Q: The target is a SnoaL-like domain-containing protein, with this sequence: MKTIKILLLGCMLLFTVQANAQDASAKLIKLMDEAATAWNKGDLDGYMALYSPKATMMMTTGRSGLASIRDLYVKYYFEDGKNKQDLNYTNYEVTMLGKDNALLTGVFILKANDKLKERKGTFSVIFTREKDGWKILHDHSG

The starting minibinder is: MPRLTRRQRRAVRRALRNAPNSPAFQALRRAARRLARRRGPRIARYARQMAVLLLAGFSSKELREAFGKDFYDEYADDVQDLIEAMLFGV

Backbone model:
């Protein structure tokens, strides 16, 4: 009787941990897809809402802060207040780093159009849970 | 032949002075060599000038005036590759 109860409790704990990880993964993927939707409407503020105020991005000069990230997007990925190419994310993989942090990796695709070729690469982001929800703390694209 | 303003020529010259000491410029140089193999050395030189000018804060409109709209638009994608090399080291 004790052995069966211990086994059942262990199975329920394992199932609960798996379900919570899957829920968090689905939520983070949805956030990425919503950010891409904002980008595709030319809404850089909507896209940038996913970043923590403390966010950094890896550049050749090292880790750069939120204002530099925004400036990069405005100068080189937007023109006349509109995105130069439509963005899609795919091949998501999520690894929880405890319950309040996650590694999310994937492939970004900037779609070809009449002026620019398809641009494609891999990326990694660290998500952290903040008061207002999950936010990107660090971004590195390849 | 592009017609750069004095400010634009100074910006290009300043960038060349910084190249030996900058990982960003080393990445730009590697990407420009790849471009020269695809497009030839003349196109790679002009694309590098356009990338440097955009990174120095000149607008796409100013570059279209300096290089011509058709030339700028034809190589805009190659210029973007050079910018990304300098920013991200790719």
């Amino acid at each position: 009787m004790k052995t069966i109860k211990i086994l059942l409790l262990g199975c329920m704990l394992l199932f609960t941990v798996q379900a919570n990880a899957q829920d968090a993964s689905a939520k983070l993927i949805k956030l990425m897809d919503e950010a891409a939707t904002a980008w595709n409407k030319g809404d850089l503020d909507g896209y940038m809402a996913l970043y923590s105020p403390k966010a950094t991005m890896m550049m050749t000069t090292g880790r750069s802060g939120l204002a530099s990230i925004r400036d990069l997007y405005v100068k080189y990925y937007f023109e006349d207040g509109k995105n130069k190419q439509d963005l899609n994310y795919t091949n998501y993989e999520v690894t929880m780093l405890g319950k309040d942090n996650a590694l999310l990796t994937g492939v970004f695709i900037l779609k070809a159009n009449d002026k620019l070729k398809e641009r494609k690469g891999t990326f990694s982001v660290i998500f952290t849970r903040e008061k207002d929800g999950w936010k990107i703390l660090h971004d590195h694209s390849g | 032949m592009p017609r750069l303003t004095r400010r634009q020529r100074r910006a290009v010259r300043r960038a060349l002075r910084n190249a030996p000491n900058s990982p960003a410029f080393q990445a730009l140089r590697r990407a420009a060599r790849r471009l020269a193999r695809r497009r030839g050395p003349r196109i790679a030189r002009y694309a590098r000038q356009m990338a440097v000018l955009l990174l120095a804060g000149f607008s796409s409109k100013e570059l279209r005036e300096a290089f011509g709209k058709d030339f700028y638009d034809e190589y805009a994608d190659d210029v973007q590759d050079l910018i990304e090399a300098m920013l991200f080291g790719v």

A: Every structure and every effect on binding discussed here is computed rather than measured.

Q: The first mutant changes the binder's F to L at position 58 and D to S at position 77. F58 has no steady target contact. D77 lies against the target's L116 and K117, hydrogen-bonds to the K117 backbone, and forms salt bridges with K117 and R119. For binding, is this an upgrade or a downgrade?

A: Neither; it is predicted to be a sideways move, so the start remains the reference, meaning the best design so far. L58 finds no partner, while binder L54 gains a backbone hydrogen bond to target K75. S77 keeps only the packing and backbone bond with K117, suggesting that the salt bridges here are dispensable.

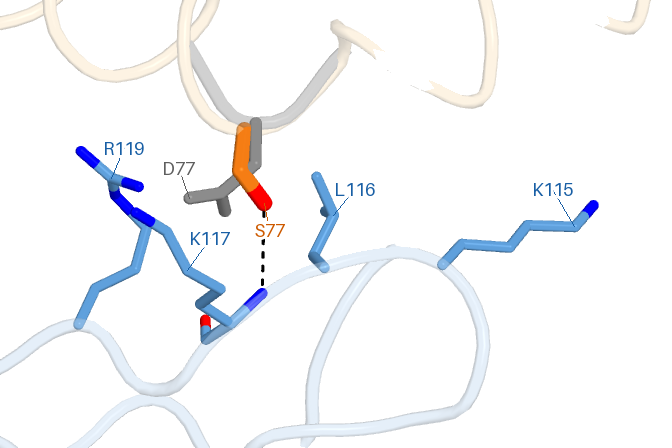
D to S at position 77, with the old side chain gray, the new one orange, and target K115, L116, K117 and R119 blue. Here and below, any dashes link polar atoms that lie close in one sampled model; the description keeps to bonds found in a majority of the models.

Q: Would ordering only F to L at position 58, which has no steady contact, give me a better binder?

A: No, an equivalent one is expected. L58 stays unengaged. Binder D77 loses its salt bridge to target K117, apparently at little cost.

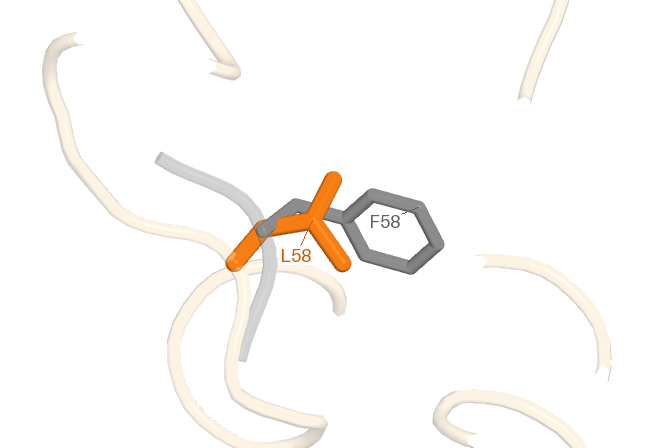
F to L at position 58, with no target residue near enough to draw.

Q: Next come D to E at position 77 and E to D at position 84. D77 engages target L116, K117 and R119; E84 touches and hydrogen-bonds to target Y77 and pairs with R119. Is this worse at binding than the reference?

A: Yes, it is predicted to be worse. E77 keeps packing and a salt bridge with K117 but loses L116 and the K117 backbone, and trades its R119 salt bridge for a backbone hydrogen bond. D84 keeps its polar contacts but no longer rests on Y77, which binder F88 now touches. Charge is conserved, so side-chain length probably matters at one or both positions.

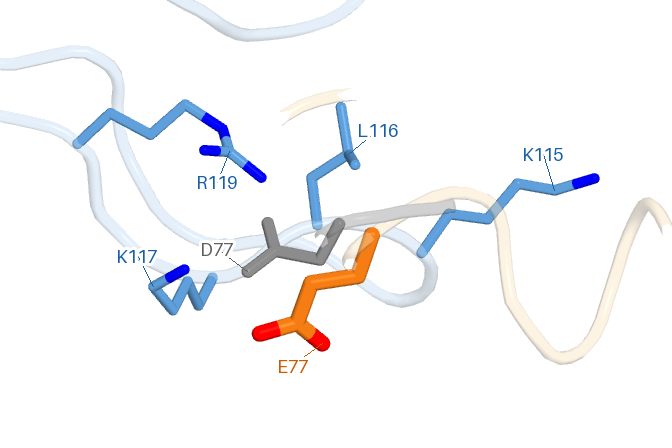
D to E at position 77, beside target K115, L116, K117 and R119.

Q: Binder A24 only grazes target T60, while Q80 hydrogen-bonds to the target's K84 and Y76 backbone and leans on R119. Would A to Y at position 24 with Q to K at position 80 disrupt binding?

A: Yes, predicted binding is severely disrupted, and the binder cannot be placed reliably. A lysine near target K84 and R119 may be repelled, though the bulky tyrosine could also contribute.

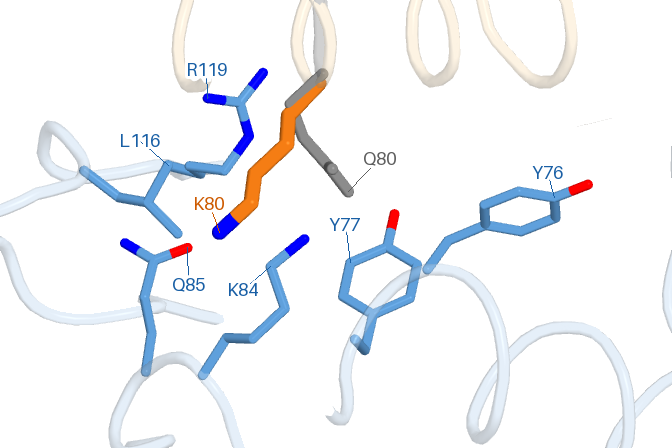
Q to K at position 80, laid onto the reference pose near target Y76, Y77, K84 and R119.

Q: Is A to R at position 24 alone, at that glancing contact with target T60, an upgrade or a downgrade?

A: Neither, by the prediction. R24 only brushes target T60 and T61, so this edge seems to have room for a long side chain. Binder D77 again loses its salt bridge with target K117.

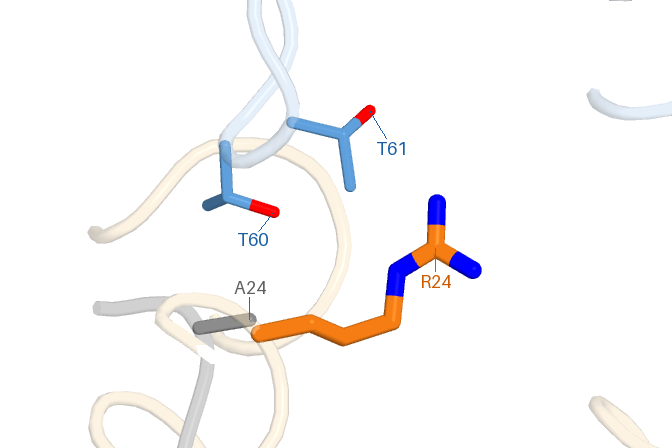
A to R at position 24, beside target T60 and T61.

Q: Binder R64 forms a salt bridge with target E79, and binder D81 with target K117 and R119. Would ordering R to L at position 64 with D to F at position 81 give me a better binder?

A: No, a far worse one is predicted, with no dependable bound arrangement. Both substitutions replace a charged partner with a hydrophobic group, which plausibly explains the loss, but their shares cannot be separated.

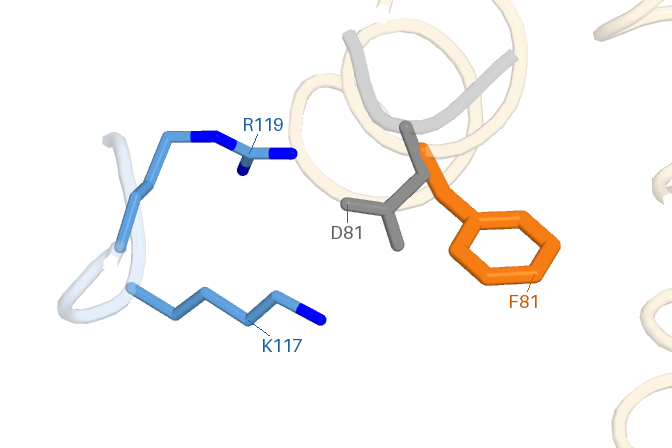
D to F at position 81, laid onto the reference pose near target K117 and R119.

Q: D to W at position 77 replaces the acid that meets target L116, K117 and R119. Is it worse at binding than the reference?

A: Yes, far worse in the prediction, although W77 lies against all three and makes backbone hydrogen bonds. Binder D81 loses its salt bridge with K117, and binder R39 comes close to that same positive charge. The large ring may force a poorer arrangement on its surroundings.

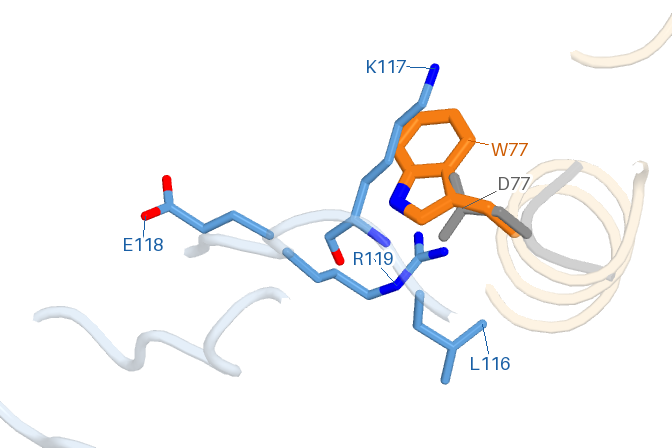
D to W at position 77, beside target L116, K117, E118 and R119.

Q: Binder L55 rests on target Y76, and binder V90 on target G142. Would L to V at position 55 with V to Q at position 90 disrupt binding?

A: No, modelled binding looks undisturbed, and the reference stays. V55 still reaches Y76. Q90 has no steady contact, but the backbones of binder F88 and G89 gain hydrogen bonds to target T60, perhaps compensating.

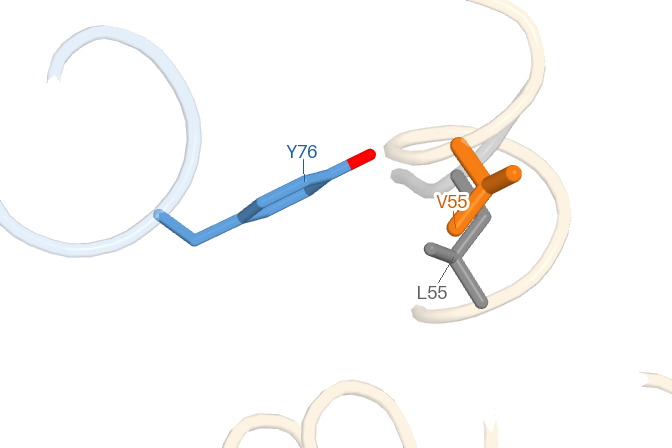
L to V at position 55, beside target Y76.

Q: Take M to F at position 86 with V to T at position 90. The M86 backbone hydrogen-bonds to target T60, and V90 touches target G142. Upgrade or downgrade?

A: A predicted upgrade, and both substitutions enter the reference. F86 keeps the backbone bond, while T90 scarcely reaches G142. These contacts do not explain the gain, and neither substitution can be credited alone.

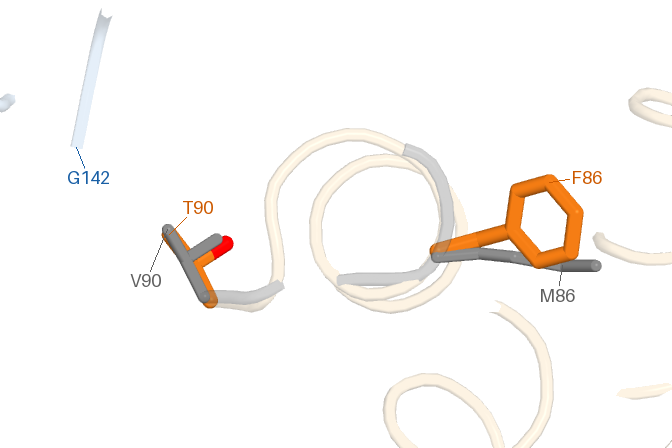
M to F at position 86 and V to T at position 90, with target G142.

Q: Binder A24 now skims target T60 and T61. Would ordering A to E at position 24 give me a better binder than I have now?

A: No, an equivalent binder is predicted, so it is not kept. E24 settles against T61, which seems too little to matter by itself.

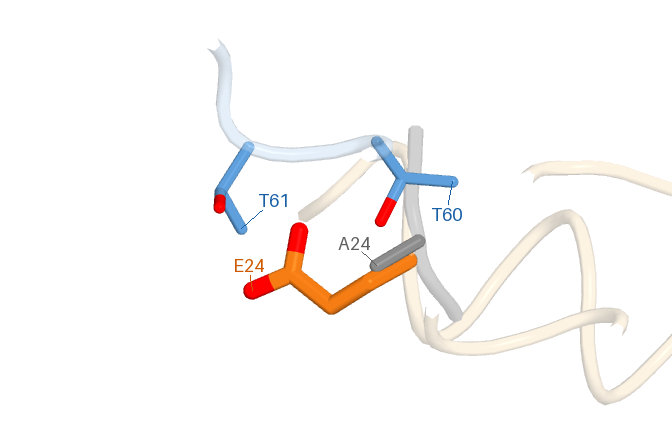
A to E at position 24, beside target T60 and T61.

Q: Binder I83 sits against target Y76, and binder F88 against target M57 and L72. Is I to T at position 83 with F to R at position 88 worse than the reference?

A: Yes, computed binding is far worse, and no trustworthy complex emerges. Polar and charged groups probably suit this hydrophobic surface poorly, though either substitution could dominate.

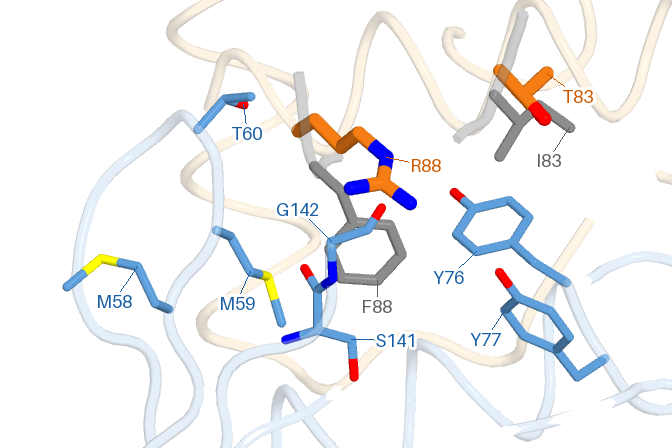
I to T at position 83 and F to R at position 88, laid onto the reference pose near target M58, M59, T60, Y76 and Y77.

Q: Binder D77 and D81 both pair with target R119, and D77 also touches target L116 and K117. Would D to W at position 77 with D to M at position 81 disrupt binding?

A: Yes, severe disruption is predicted, leaving the binder's placement uncertain. Removing two acids likely weakens the attraction to R119. However, W77 alone is very damaging in the starting design, so this says little about position 81 itself.

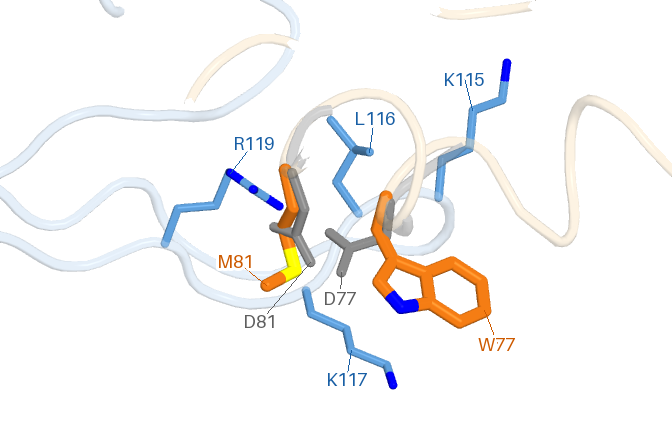
D to W at position 77 and D to M at position 81, laid onto the reference pose near target K115, L116, K117 and R119.

Q: E to R at position 84 changes the residue that contacts target Y77 and forms a salt bridge with R119. Is that an upgrade or a downgrade?

A: A large predicted downgrade, with no reliable pose to inspect. The likely cause is charge reversal, which turns attraction to target R119 into repulsion.

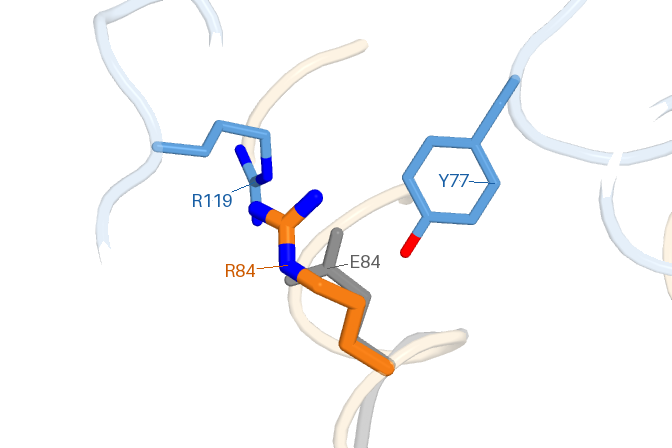
E to R at position 84, laid onto the reference pose near target Y77 and R119.

Q: Consider A to E at position 24 with D to S at position 77. A24 grazes target T60 and T61, and D77 meets target L116, K117 and R119. Would ordering this give me a better binder?

A: Yes, a better binder is predicted, and it becomes the reference. E24 rests on T61, and S77 keeps the packing and backbone bond with K117. Binder R64 is also no longer close to target K115, possibly easing repulsion. E24 alone makes no clear difference, so serine appears to help here, but its neutral showing alongside L58 suggests the benefit depends on context.

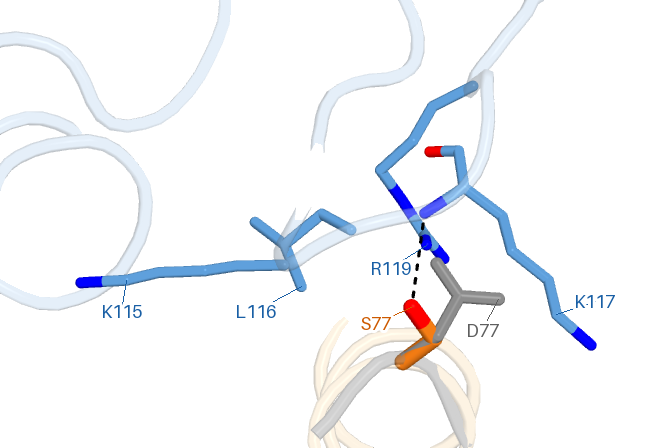
D to S at position 77, beside target K115, L116, K117 and R119.

Q: Binder R13 has no lasting target contact. Is R to E at position 13 worse at binding than the reference?

A: No, they are predicted to be comparable. E13 also has no partner, which probably explains why this charge reversal is tolerated.

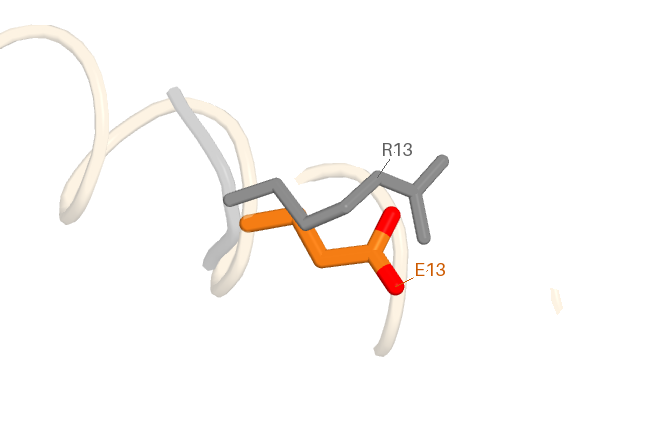
R to E at position 13, with no target residue near enough to draw.

Q: Binder Q26 likewise lacks a steady contact. Would Q to R at position 26 disrupt binding?

A: No, computed binding looks undisturbed. R26 stays off the interface, so it presumably has little to gain or lose, and the reference is unchanged.

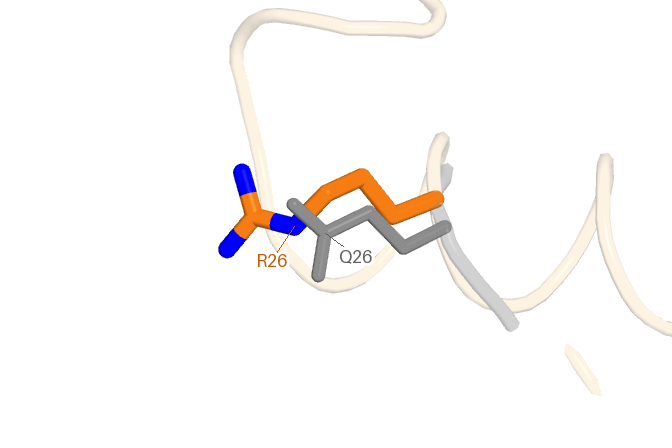
Q to R at position 26, with no target residue within drawing range.

Q: Binder L55 lies on target Y76, and binder A76 just brushes target L116. Is L to H at position 55 with A to P at position 76 an upgrade or a downgrade?

A: A predicted downgrade, despite new contacts. H55 hydrogen-bonds to target Y76 and, through its backbone, K75, while P76 meets target K115 and L116. Binder E24, L54 and S60 gain packing against target T60, Y76 and E79, respectively. However, binder E84 loses its packing with target Y77, and binder F88 with target M57. Proline may distort the helix carrying those two residues, though histidine could share the blame.

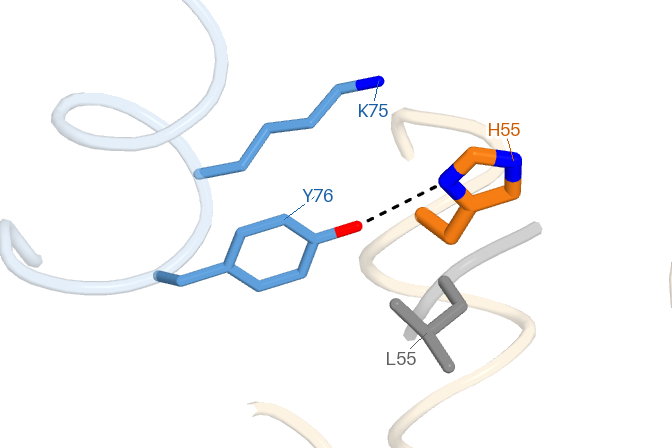
L to H at position 55, beside target K75 and Y76.

Q: Binder E84 bonds to and lies against target Y77 and R119, and binder F88 covers target M57 and L72. Would ordering E to A at position 84 with F to Y at position 88 give me a better binder?

A: No, a far worse one is expected. A84 hardly reaches R119, and Y88 keeps L72 but loses M57. Binder S60 loses its hydrogen bond to target E79, and binder Q80 its packing with R119. New contacts to target T60 from binder E24, Y88 and G89 do not make up for this. Losing the acid is a plausible cause, consistent with the R84 mutant, but the tyrosine's effect is not isolated.

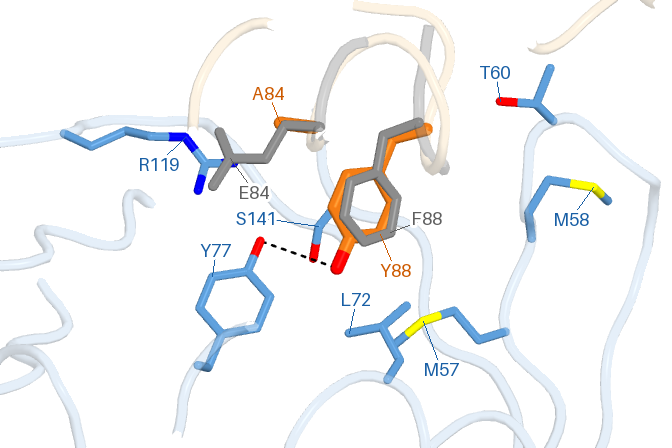
E to A at position 84 and F to Y at position 88, near target M57, T60, L72, Y77 and R119.

Q: Binder M50 makes no steady contact with the target. Is M to V at position 50 worse at binding than the reference?

A: No, it is predicted to be better, and it becomes the reference. V50 has no steady contact either, but binder P23 gains packing with target T61, E24 with T60, and L54 with Y76. Meanwhile, binder L55 leaves Y76, S60 loses its bond to target E79, and E84 its packing with target Y77. Valine may shift how the helices sit together; direct contacts do not explain the gain.

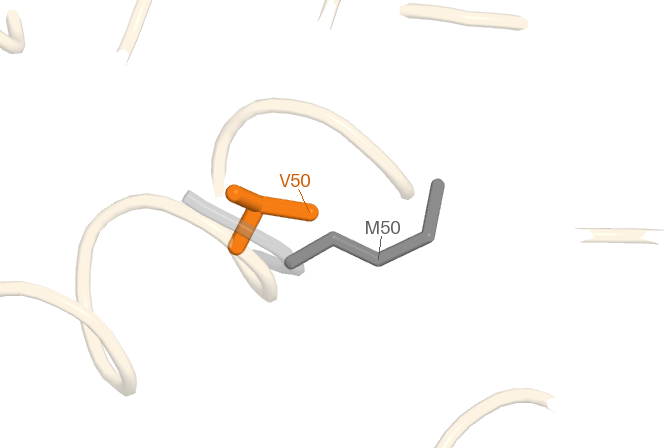
M to V at position 50, with no target residue near enough to draw.

Q: Which design comes out best overall?

A: The one carrying E24, V50, S77, F86 and T90. It is predicted to bind far better than the start, with a confidently modelled interface: MPRLTRRQRRAVRRALRNAPNSPEFQALRRAARRLARRRGPRIARYARQVAVLLLAGFSSKELREAFGKDFYDEYASDVQDLIEAFLFGT

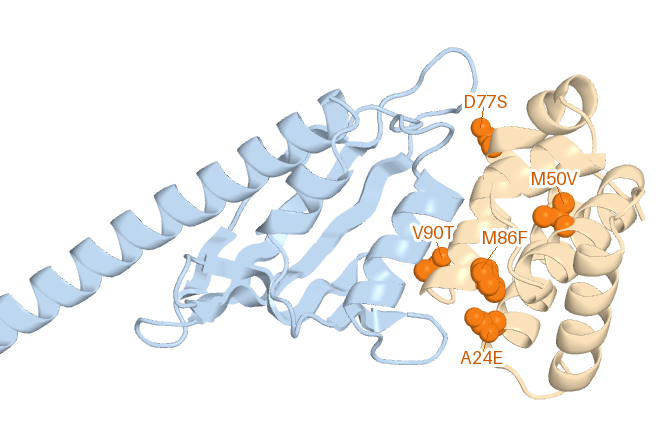
The whole final complex, with the target pale blue, the binder pale orange, and side chains that differ from the start as orange spheres.

Q: What does this target want from a binder?

A: The predictions favor a helix that offers acids to the target's R119 and hydrophobic groups to its M57, L72 and Y76. Binder D81 and E84 supply the acids, with E84 also hydrogen-bonding to target Y77. Binder Q80 adds neutral hydrogen bonds to the target's K84 and Y76 backbone. The hydrophobic contacts come from binder I83, F86, L87 and F88, joined by L54 from another helix.

Around that core, the backbone of binder residues 85 to 89 bonds to target T60, binder P23 and E24 rest on target T61, and binder residues 57 to 61 meet the target around K75 to D80. At binder position 77, a small residue that bonds to the target's K117 backbone is favored, and it need not be charged. Binder positions 13, 26 and 58 tolerate the substitutions tried, while valine at 50 seems to help indirectly.

The clearest things to avoid are tryptophan at 77 and arginine at 84. Paired substitutions also argue, less specifically, against removing the acids at 81 and 84, lysine at 80, polar residues at 83 and 88, and proline in that helix. Extra contacts do not necessarily improve predicted binding when these core pairings suffer.